Client: The target is a STAS/SEC14 domain-containing protein from Alphaproteobacteria, possibly just one domain of it: MPVHWTIEPDRDLVTVVAEGEVTCSELVAMVDALHERDAHGYRKLYDGGRSIMRMTQDEVLLLGVYMRAEHARSPMGPMAAILPEVDSEILARLLGMVALADRPFRLFAKRERALKWLLALPPARHPSERVGQ

My starting design is a 94-residue minibinder: MRISKELFSRENLKRVLKEIRIEIKIFDVILDHLDKTDEEEGVLEIDLNKVSGKGSKKKRILRFRLKKDDKSQIKLQRKSLKKIKKDVEKILKQ

Backbone model:
């Protein structure tokens, strides 16, 4: 099981743990599942420190614009991510797409600091509050 | 790159295409800035409403911390997005 996640509604928090090989389809499925469970606006902690991304540069860009499309449709909460060192070039591309969107996104080396930063931020507003944009 | 119809629904692909077009325009603004500036690094603010062409009353400012060295990578990413755009357009015409 390369990607699994837990939802803590009392903290408006989703924790994702990725271990092993991760594909674009798995990350898209995660985004869709969180939206279906009405958790798209929660804070997101992505811990992929023990993962291997099996994604091309084009797939990373595609995932990035998909996440922006989902955010435009229904606001997504802030995200803190832990990525393996071998993905530094992919990291730069993710910063160009996600960190420059209308929501907080930050990379961290360790879960504790990521969680501290993330919990200091509010989750996203309910989608109905964006009607009329 | 191969975009599977099972990866994205047709409706999702339409939304993705809209965002690809916006992102390409954002990259165009960034590249034009990097061509004109003499500074090795700085901050560029882009009004998303002006780039998207939507008259939203809510102010949406994107901020980019840029270096001159970013130009080559941004050009590569823009080229990739244009190829992805063509692939998505082809799927949607089927």
């Amino acid at each position: 099981m390369p990607v699994h996640w837990t939802i803590e509604p009392d903290r408006d928090l989703v924790t994702v743990v990725a271990e092993g090989e991760v594909t674009c389809s798995e990350l898209v499925a995660m985004v869709d599942a969180l939206h279906e469970r009405d958790a798209h606006g929660y804070r997101k902690l992505y811990d992929g420190g023990r993962s291997i991304m099996r994604m091309t540069q084009d797939e990373v860009l595609l995932l990035g614009v998909y996440m922006r499309a989902e955010h435009a449709r229904s606001p997504m909460g802030p995200m803190a991510a832990i990525l393996p060192e071998v993905d530094s070039e992919i990291l730069a591309r993710l910063l160009g797409m996600v960190a420059l969107a209308d929501r907080p996104f930050r990379l961290f080396a360790k879960r504790e600091r990521a969680l501290k930063w993330l919990l200091a931020l509010p989750p996203a507003r309910h989608p109905s509050e964006r009607v009329g944009q | 790159m191969r975009i599977s119809k099972e990866l994205f629904s047709r409706e999702n692909l339409k939304r993705v295409l809209k965002e690809i077009r916006i992102e390409i325009k954002i990259f165009d603004v960034i590249l034009d800035h990097l061509d004109k500036t003499d500074e090795e690094e700085g901050v560029l603010e882009i009004d998303l409403n002006k780039v998207s062409g939507k008259g939203s009353k809510k102010k949406r400012i994107l901020r980019f911390r840029l270096k001159k060295d970013d130009k080559s990578q941004i050009k590569l990413q823009r080229k990739s997005l244009k190829k992805i755009k063509k692939d998505v357009e082809k799927i949607l015409k089927q």

Where does it sit?

Consultant: On a mostly helical face, where target Val28, Leu61, Leu62, Val65 and Tyr66 offer hydrophobic surface among charged Asp58, Arg68, Glu70, Arg73 and Asp102. The binder approaches mainly with its N-terminal loop and first and third helices. All structures and outcomes here are computed, with no assay behind them. Each mutant is compared with the baseline, the best design so far.

Client: Will the target be bound less tightly after p.Phe64Arg?

Consultant: Yes, much less tightly, by prediction. Binder Phe64, on the second strand, has no steady target contact. Arginine reaches target Met97 and hydrogen-bonds to its backbone, but binder Asn12 loses its bond to target Tyr66. The ring may support the binder's own packing.

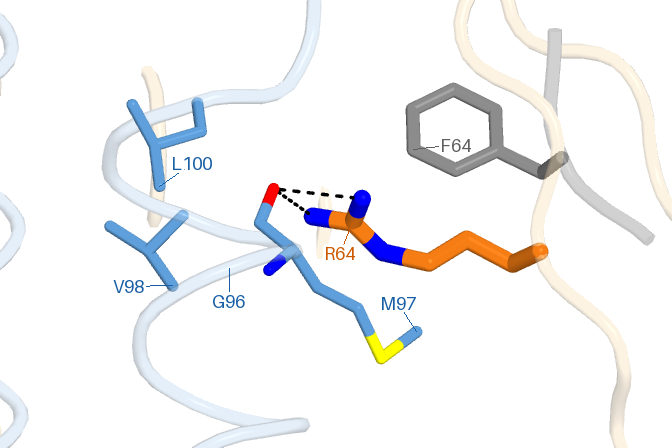
Here p.Phe64Arg appears near target Met97 and Val98, with the old side chain gray, the new one orange and target residues blue. Each close-up shows one of several predicted models, with close polar atoms joined by dashes; a bond that most other predictions lack is treated as absent in the text.

Client: How's binding affected by p.Lys5Phe + p.Leu7Met?

Consultant: Positively, in the model, and this becomes the baseline. In the binder's N-terminal loop, Phe5 rests on target Leu62, where lysine made no steady contact. Met7 keeps target Ser25 and adds Val28. More hydrophobic coverage plausibly outweighs binder Glu19 losing its salt bridge to target Arg68, though neither substitution can be credited alone.

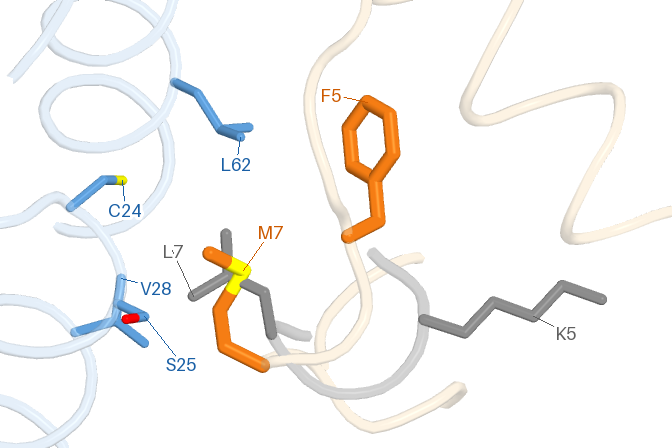
The pair p.Lys5Phe + p.Leu7Met is shown with target Ser25, Val28 and Leu62.

Client: Could you help me understand the effect of p.Asp70Ala on target recognition?

Consultant: Predicted recognition suffers. Binder Asp70, in the third helix, forms a salt bridge with target Arg93, which alanine cannot. Binder Arg65 also loses a backbone hydrogen bond to that arginine. A new bridge from binder Lys83 to target Asp58 apparently fails to compensate.

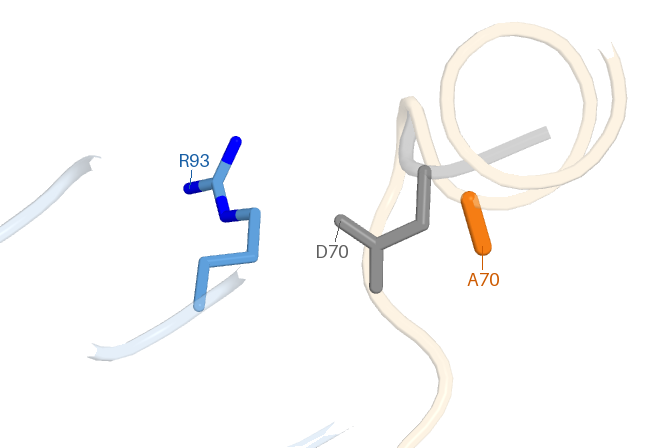
This view shows p.Asp70Ala with target Arg93.

Client: Would p.Glu23Arg be a step backward?

Consultant: Yes, modelled binding worsens. Binder Glu23, in the first helix, pairs with target Arg68 and touches Val98. Arginine gains hydrogen bonds to the backbone of target Met97 and Val98, but both it and binder Arg60 now lie near target Arg68. Repulsion is a likely cost.

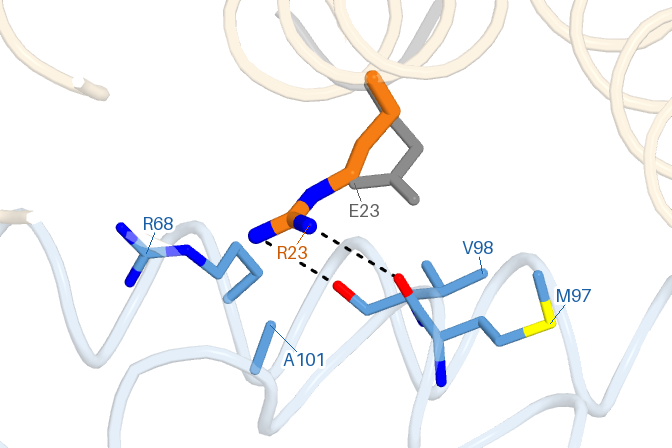
Target Arg68, Met97 and Val98 are drawn around p.Glu23Arg.

Client: With p.Asn12Gln, does the binder become less sticky toward the target?

Consultant: No, it is predicted to become stickier, making this the baseline. Binder Asn12, in the first helix, lies against target Tyr66 and hydrogen-bonds to it. Glutamine preserves both interactions and also bonds to target Asp32, presumably because an extra methylene extends the amide's reach.

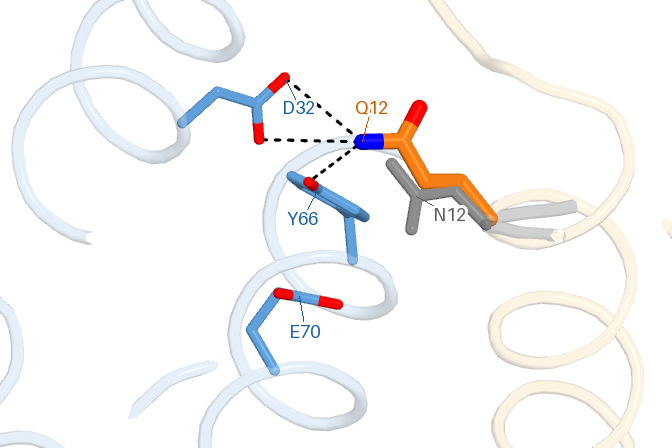
This close-up shows p.Asn12Gln with target Asp32 and Tyr66.

Client: Give me a call on p.Ile61Val + p.Lys67Arg: keep, cut, or indifferent?

Consultant: Indifferent; computed binding is flat, so the baseline stays. Both are conservative changes in the binder's second strand. Before and after, position 61 only grazes target Ala101, and position 67 target Arg93.

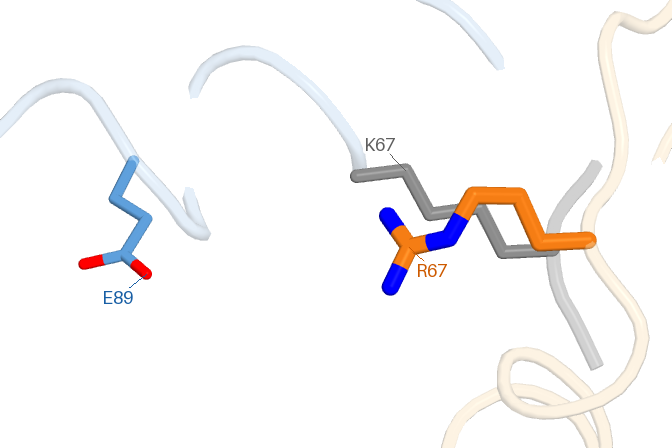
Of this pair, p.Lys67Arg is shown, with target Glu89.

Client: Will the target be held less tightly after p.Ile20Asp?

Consultant: Yes, far less tightly in the prediction. Binder Ile20, in the first helix, sits against target Val65. With aspartate the binder adopts a different pose, and position 20 makes a backbone hydrogen bond with target Arg93 instead. Burying a charge against valine is probably too costly.

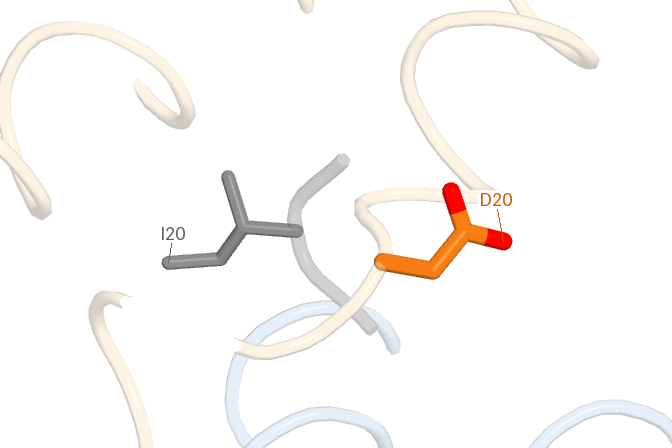
For p.Ile20Asp, the old binder is overlaid on the new pose, with no target residue close enough to draw.

Client: What does p.Met1Ile do to binding?

Consultant: Nothing much, as modelled, and the baseline stands. The binder's first residue just brushes target Asp58, and isoleucine has no steady contact, so there seems little to lose.

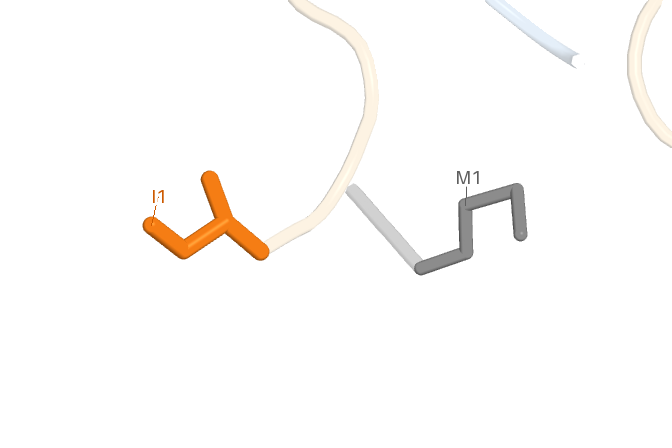
For p.Met1Ile, the old binder is laid onto the new pose, with no target residue near enough to show.

Client: I wonder how p.Arg15Phe affects recognition.

Consultant: Predicted recognition suffers badly. Binder Arg15, in the first helix, forms a salt bridge with target Glu70 while lying against target Arg73. Phenylalanine still touches Arg73 and removes the like-charge pairing, but gives up the bridge, which appears to matter much more.

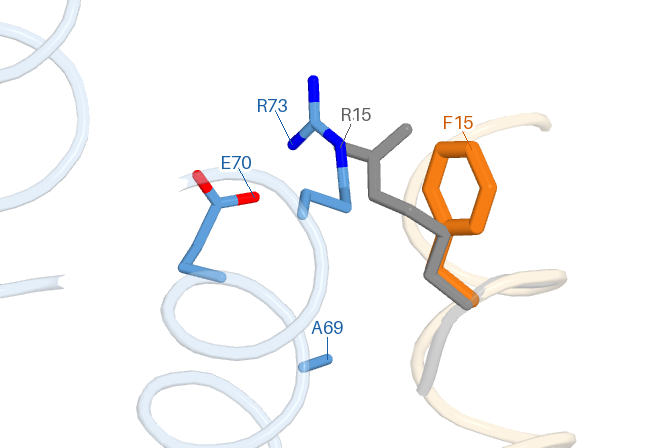
Target Ala69, Glu70 and Arg73 accompany p.Arg15Phe.

Client: Would p.Phe5Trp set this binder back?

Consultant: No, the prediction is more like standing still, so Phe5 stays. Either ring on the binder's loop leans on target Leu62, and the larger one finds no new partner.

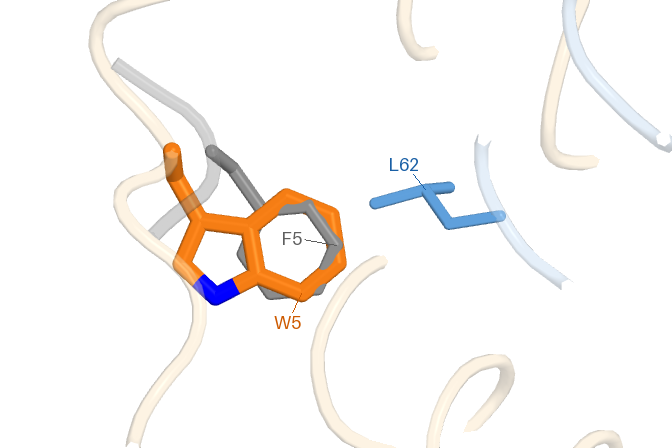
Here p.Phe5Trp is drawn with target Leu62.

Client: Does p.Ile84Leu make the binder less sticky?

Consultant: Yes, less sticky in the model. Binder Ile84, in the third helix, rests against target Asp58, whereas leucine meets target Leu62. The pose shifts, gaining contact with target Leu100 but losing some with Met97 and Val98. Branching may matter to the fit, though the contacts give no clear cause.

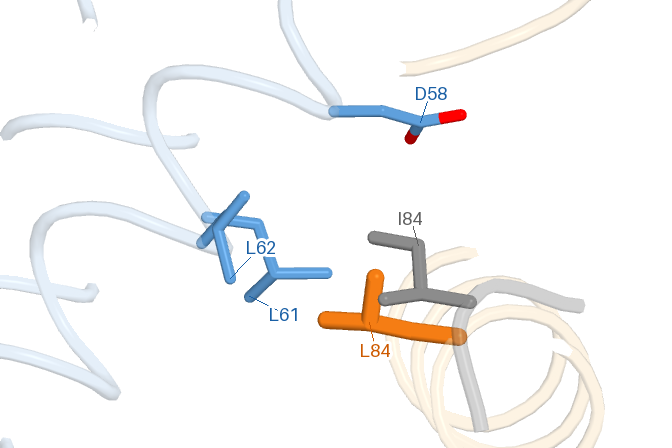
This view shows p.Ile84Leu with target Asp58, Leu61 and Leu62.

Client: Keep, cut, or indifferent on p.Phe8Trp + p.Val16Phe?

Consultant: Cut; predicted binding worsens sharply. Binder Phe8, in the loop, spans target Val28, Leu62 and Tyr66, but tryptophan retains only Tyr66. In the first helix, Phe16 adds target Leu62 and Val65 to valine's Tyr66 contact. Meanwhile binder Met7 leaves target Ser25 and Val28. The enlarged side chains may crowd this patch, though their effects cannot be separated.

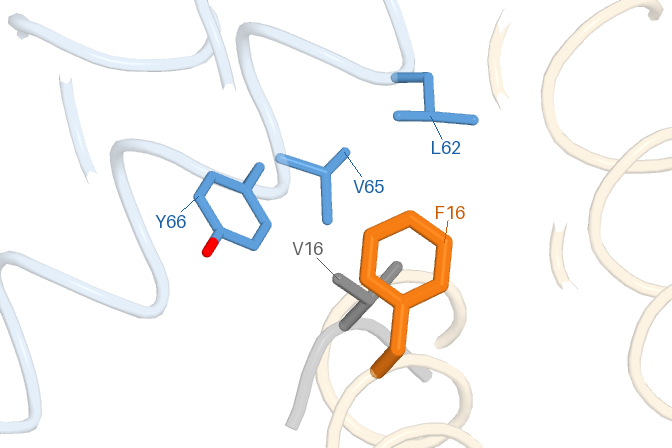
Of this pair, p.Val16Phe is shown, with target Leu62, Val65 and Tyr66.

Client: Will the grip on the target loosen after p.Phe64Leu?

Consultant: Yes, it is expected to loosen. In the current baseline, binder Phe64 touches target Met97 and Ala101. Leucine holds neither, and binder Leu62 loses target Asp102. Together with the arginine mutant, this suggests the ring's shape matters beyond simple hydrophobicity.

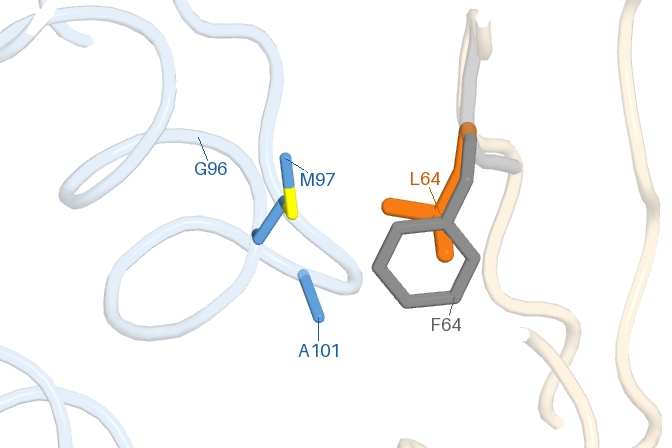
Target Gly96, Met97 and Ala101 are drawn with p.Phe64Leu.

Client: How's binding affected by p.Glu23Asp + p.Leu62Glu?

Consultant: Negatively, by prediction. Binder Asp23 keeps the bridge to target Arg68 but loses Val98. On the binder's second strand, Glu62 retains target Ala101 but loses leucine's contact with Asp102. Shorter reach at 23 or an acid near target Asp102 could each be responsible.

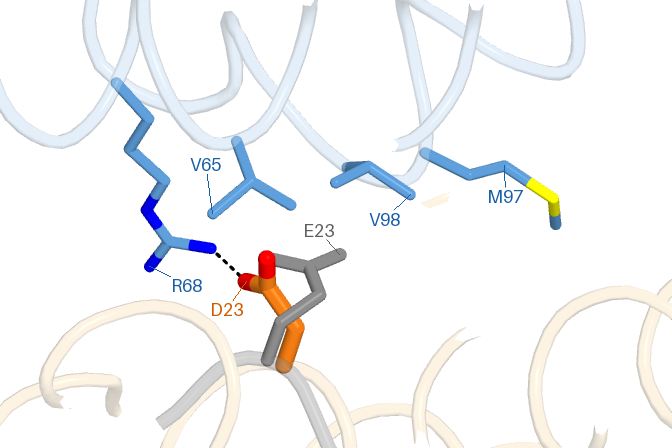
Of this pair, p.Glu23Asp is shown, with target Arg68 and Val98.

Client: Could you explain the effect of p.Glu23Gln on recognition?

Consultant: Modelled recognition improves, giving a new baseline. Binder residue 23 trades its bridge to target Arg68 and its Val98 contact for Leu100. The pose shifts: binder Ile26 and Phe27 also meet target Leu100, and binder Leu48 reaches target Asp102, while Phe64 leaves target Met97 and Ala101. A neutral side chain may allow this hydrophobic fit, which the charged ones tried here do not show.

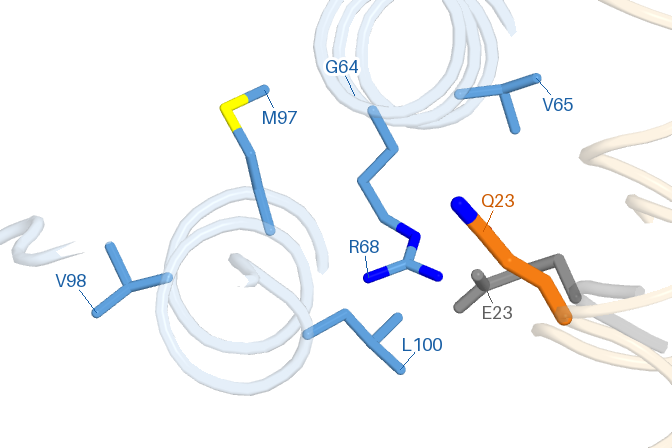
This close-up shows p.Glu23Gln with target Arg68, Val98 and Leu100.

Client: Is p.Ile26Trp a step backward?

Consultant: Yes, computed binding worsens. Binder Ile26, in the first helix, nestles against target Leu100, while tryptophan meets target Arg68 and Ala101 instead. The pose moves, and binder Phe27 loses Leu100 too. The indole is probably too bulky for that arrangement.

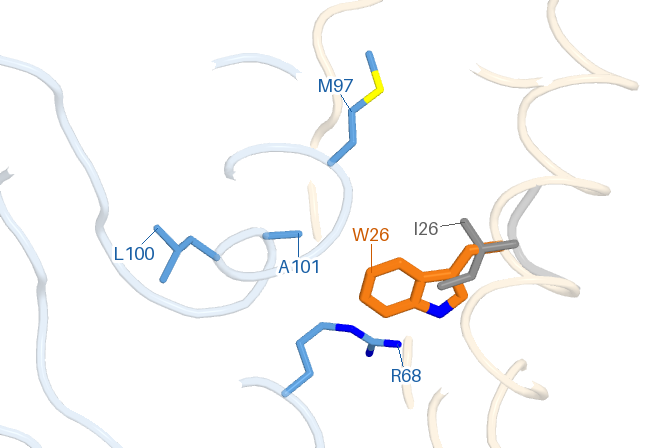
Target Arg68, Leu100 and Ala101 are drawn around p.Ile26Trp.

Client: With p.Arg15Gln + p.Ser80Glu, does the binder lose stickiness?

Consultant: Yes, a great deal by prediction, and the model cannot place it reliably, so the new contacts are unknown. In the baseline, binder Arg15 bridges to target Glu70, and Ser80, in the third helix, hydrogen-bonds to target Asp58. Removing the positive charge and putting an acid beside an acid are both plausible causes.

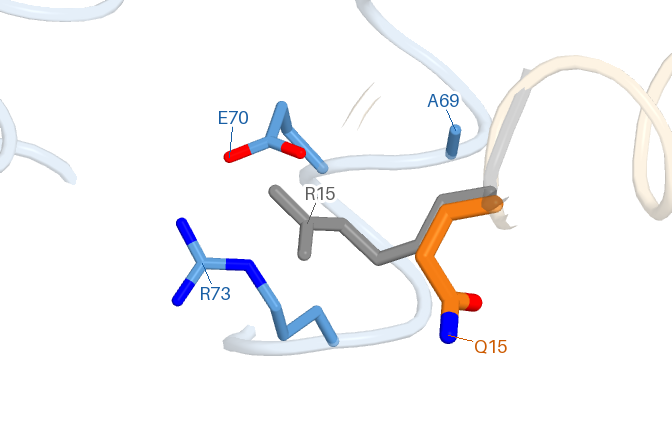
With the mutant laid onto the earlier pose, p.Arg15Gln is shown near target Glu70 and Arg73.

Client: What's your call on p.Glu19Pro?

Consultant: Cut; predicted binding falls steeply. Binder Glu19 lies along target Val65, Arg68 and Ala69, with a salt bridge to Arg68 in this baseline. Proline keeps only Ala69 and, lacking a backbone NH, probably distorts the first helix. The pose shifts, pulling binder Ile26 and Phe27 off target Leu100.

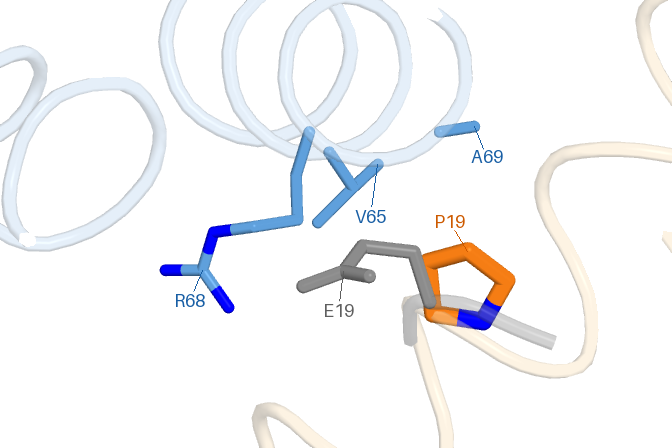
Here p.Glu19Pro appears with target Val65, Arg68 and Ala69.

Client: Will the target be bound less tightly after p.Glu19Asp?

Consultant: Yes, less tightly, as modelled. Binder Asp19 keeps the same partners, including the bridge to target Arg68, so the contacts do not explain the loss. Aspartate's shorter reach or weaker preference for helices might.

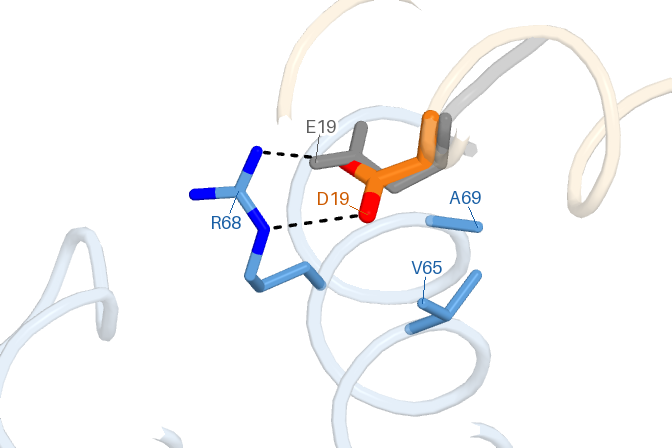
This view shows p.Glu19Asp with target Val65, Arg68 and Ala69.

Client: Which design comes out best overall?

Consultant: The one carrying p.Lys5Phe + p.Leu7Met + p.Asn12Gln + p.Glu23Gln. Its predicted binding is far better than the starting design's, with a confidently modelled interface: MRISFEMFSREQLKRVLKEIRIQIKIFDVILDHLDKTDEEEGVLEIDLNKVSGKGSKKKRILRFRLKKDDKSQIKLQRKSLKKIKKDVEKILKQ

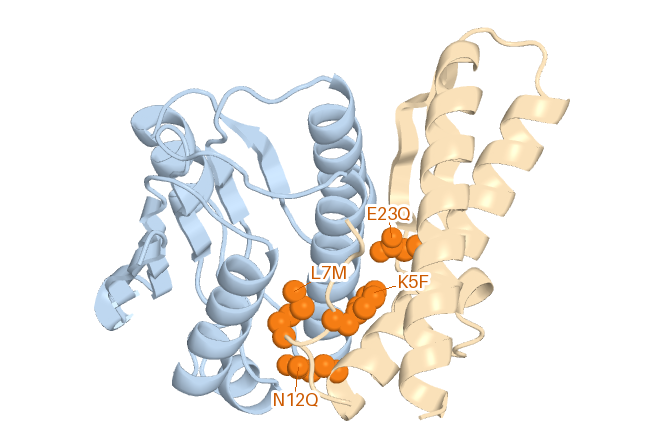
The whole final complex shows the target in pale blue, the binder in pale orange and side chains that differ from the start as orange spheres.

Client: So what does this target want from a binder?

Consultant: The predictions favor hydrophobic cover over target Val28, Leu62, Val65 and Tyr66, supplied by binder Phe5, Met7, Phe8, Val16 and Ile20. They also favor neutral Gln23 with Ile26 and Phe27 against target Leu100, and an aromatic ring at binder position 64.

Around those patches, they favor polar side chains of suitable charge and length: binder Gln12 for target Asp32 and Tyr66, Arg15 for target Glu70, and Glu19 for target Arg68. In the third helix, Asp70 and Ile84 are worth retaining, and Ser80 offers a hydrogen bond to target Asp58.

They argue against a charge facing target Val65, arginine at binder position 23, proline at 19, tryptophan at 26, and enlarging 8 and 16 together. Conservative changes at the binder's fringe, positions 1, 61 and 67, make little predicted difference.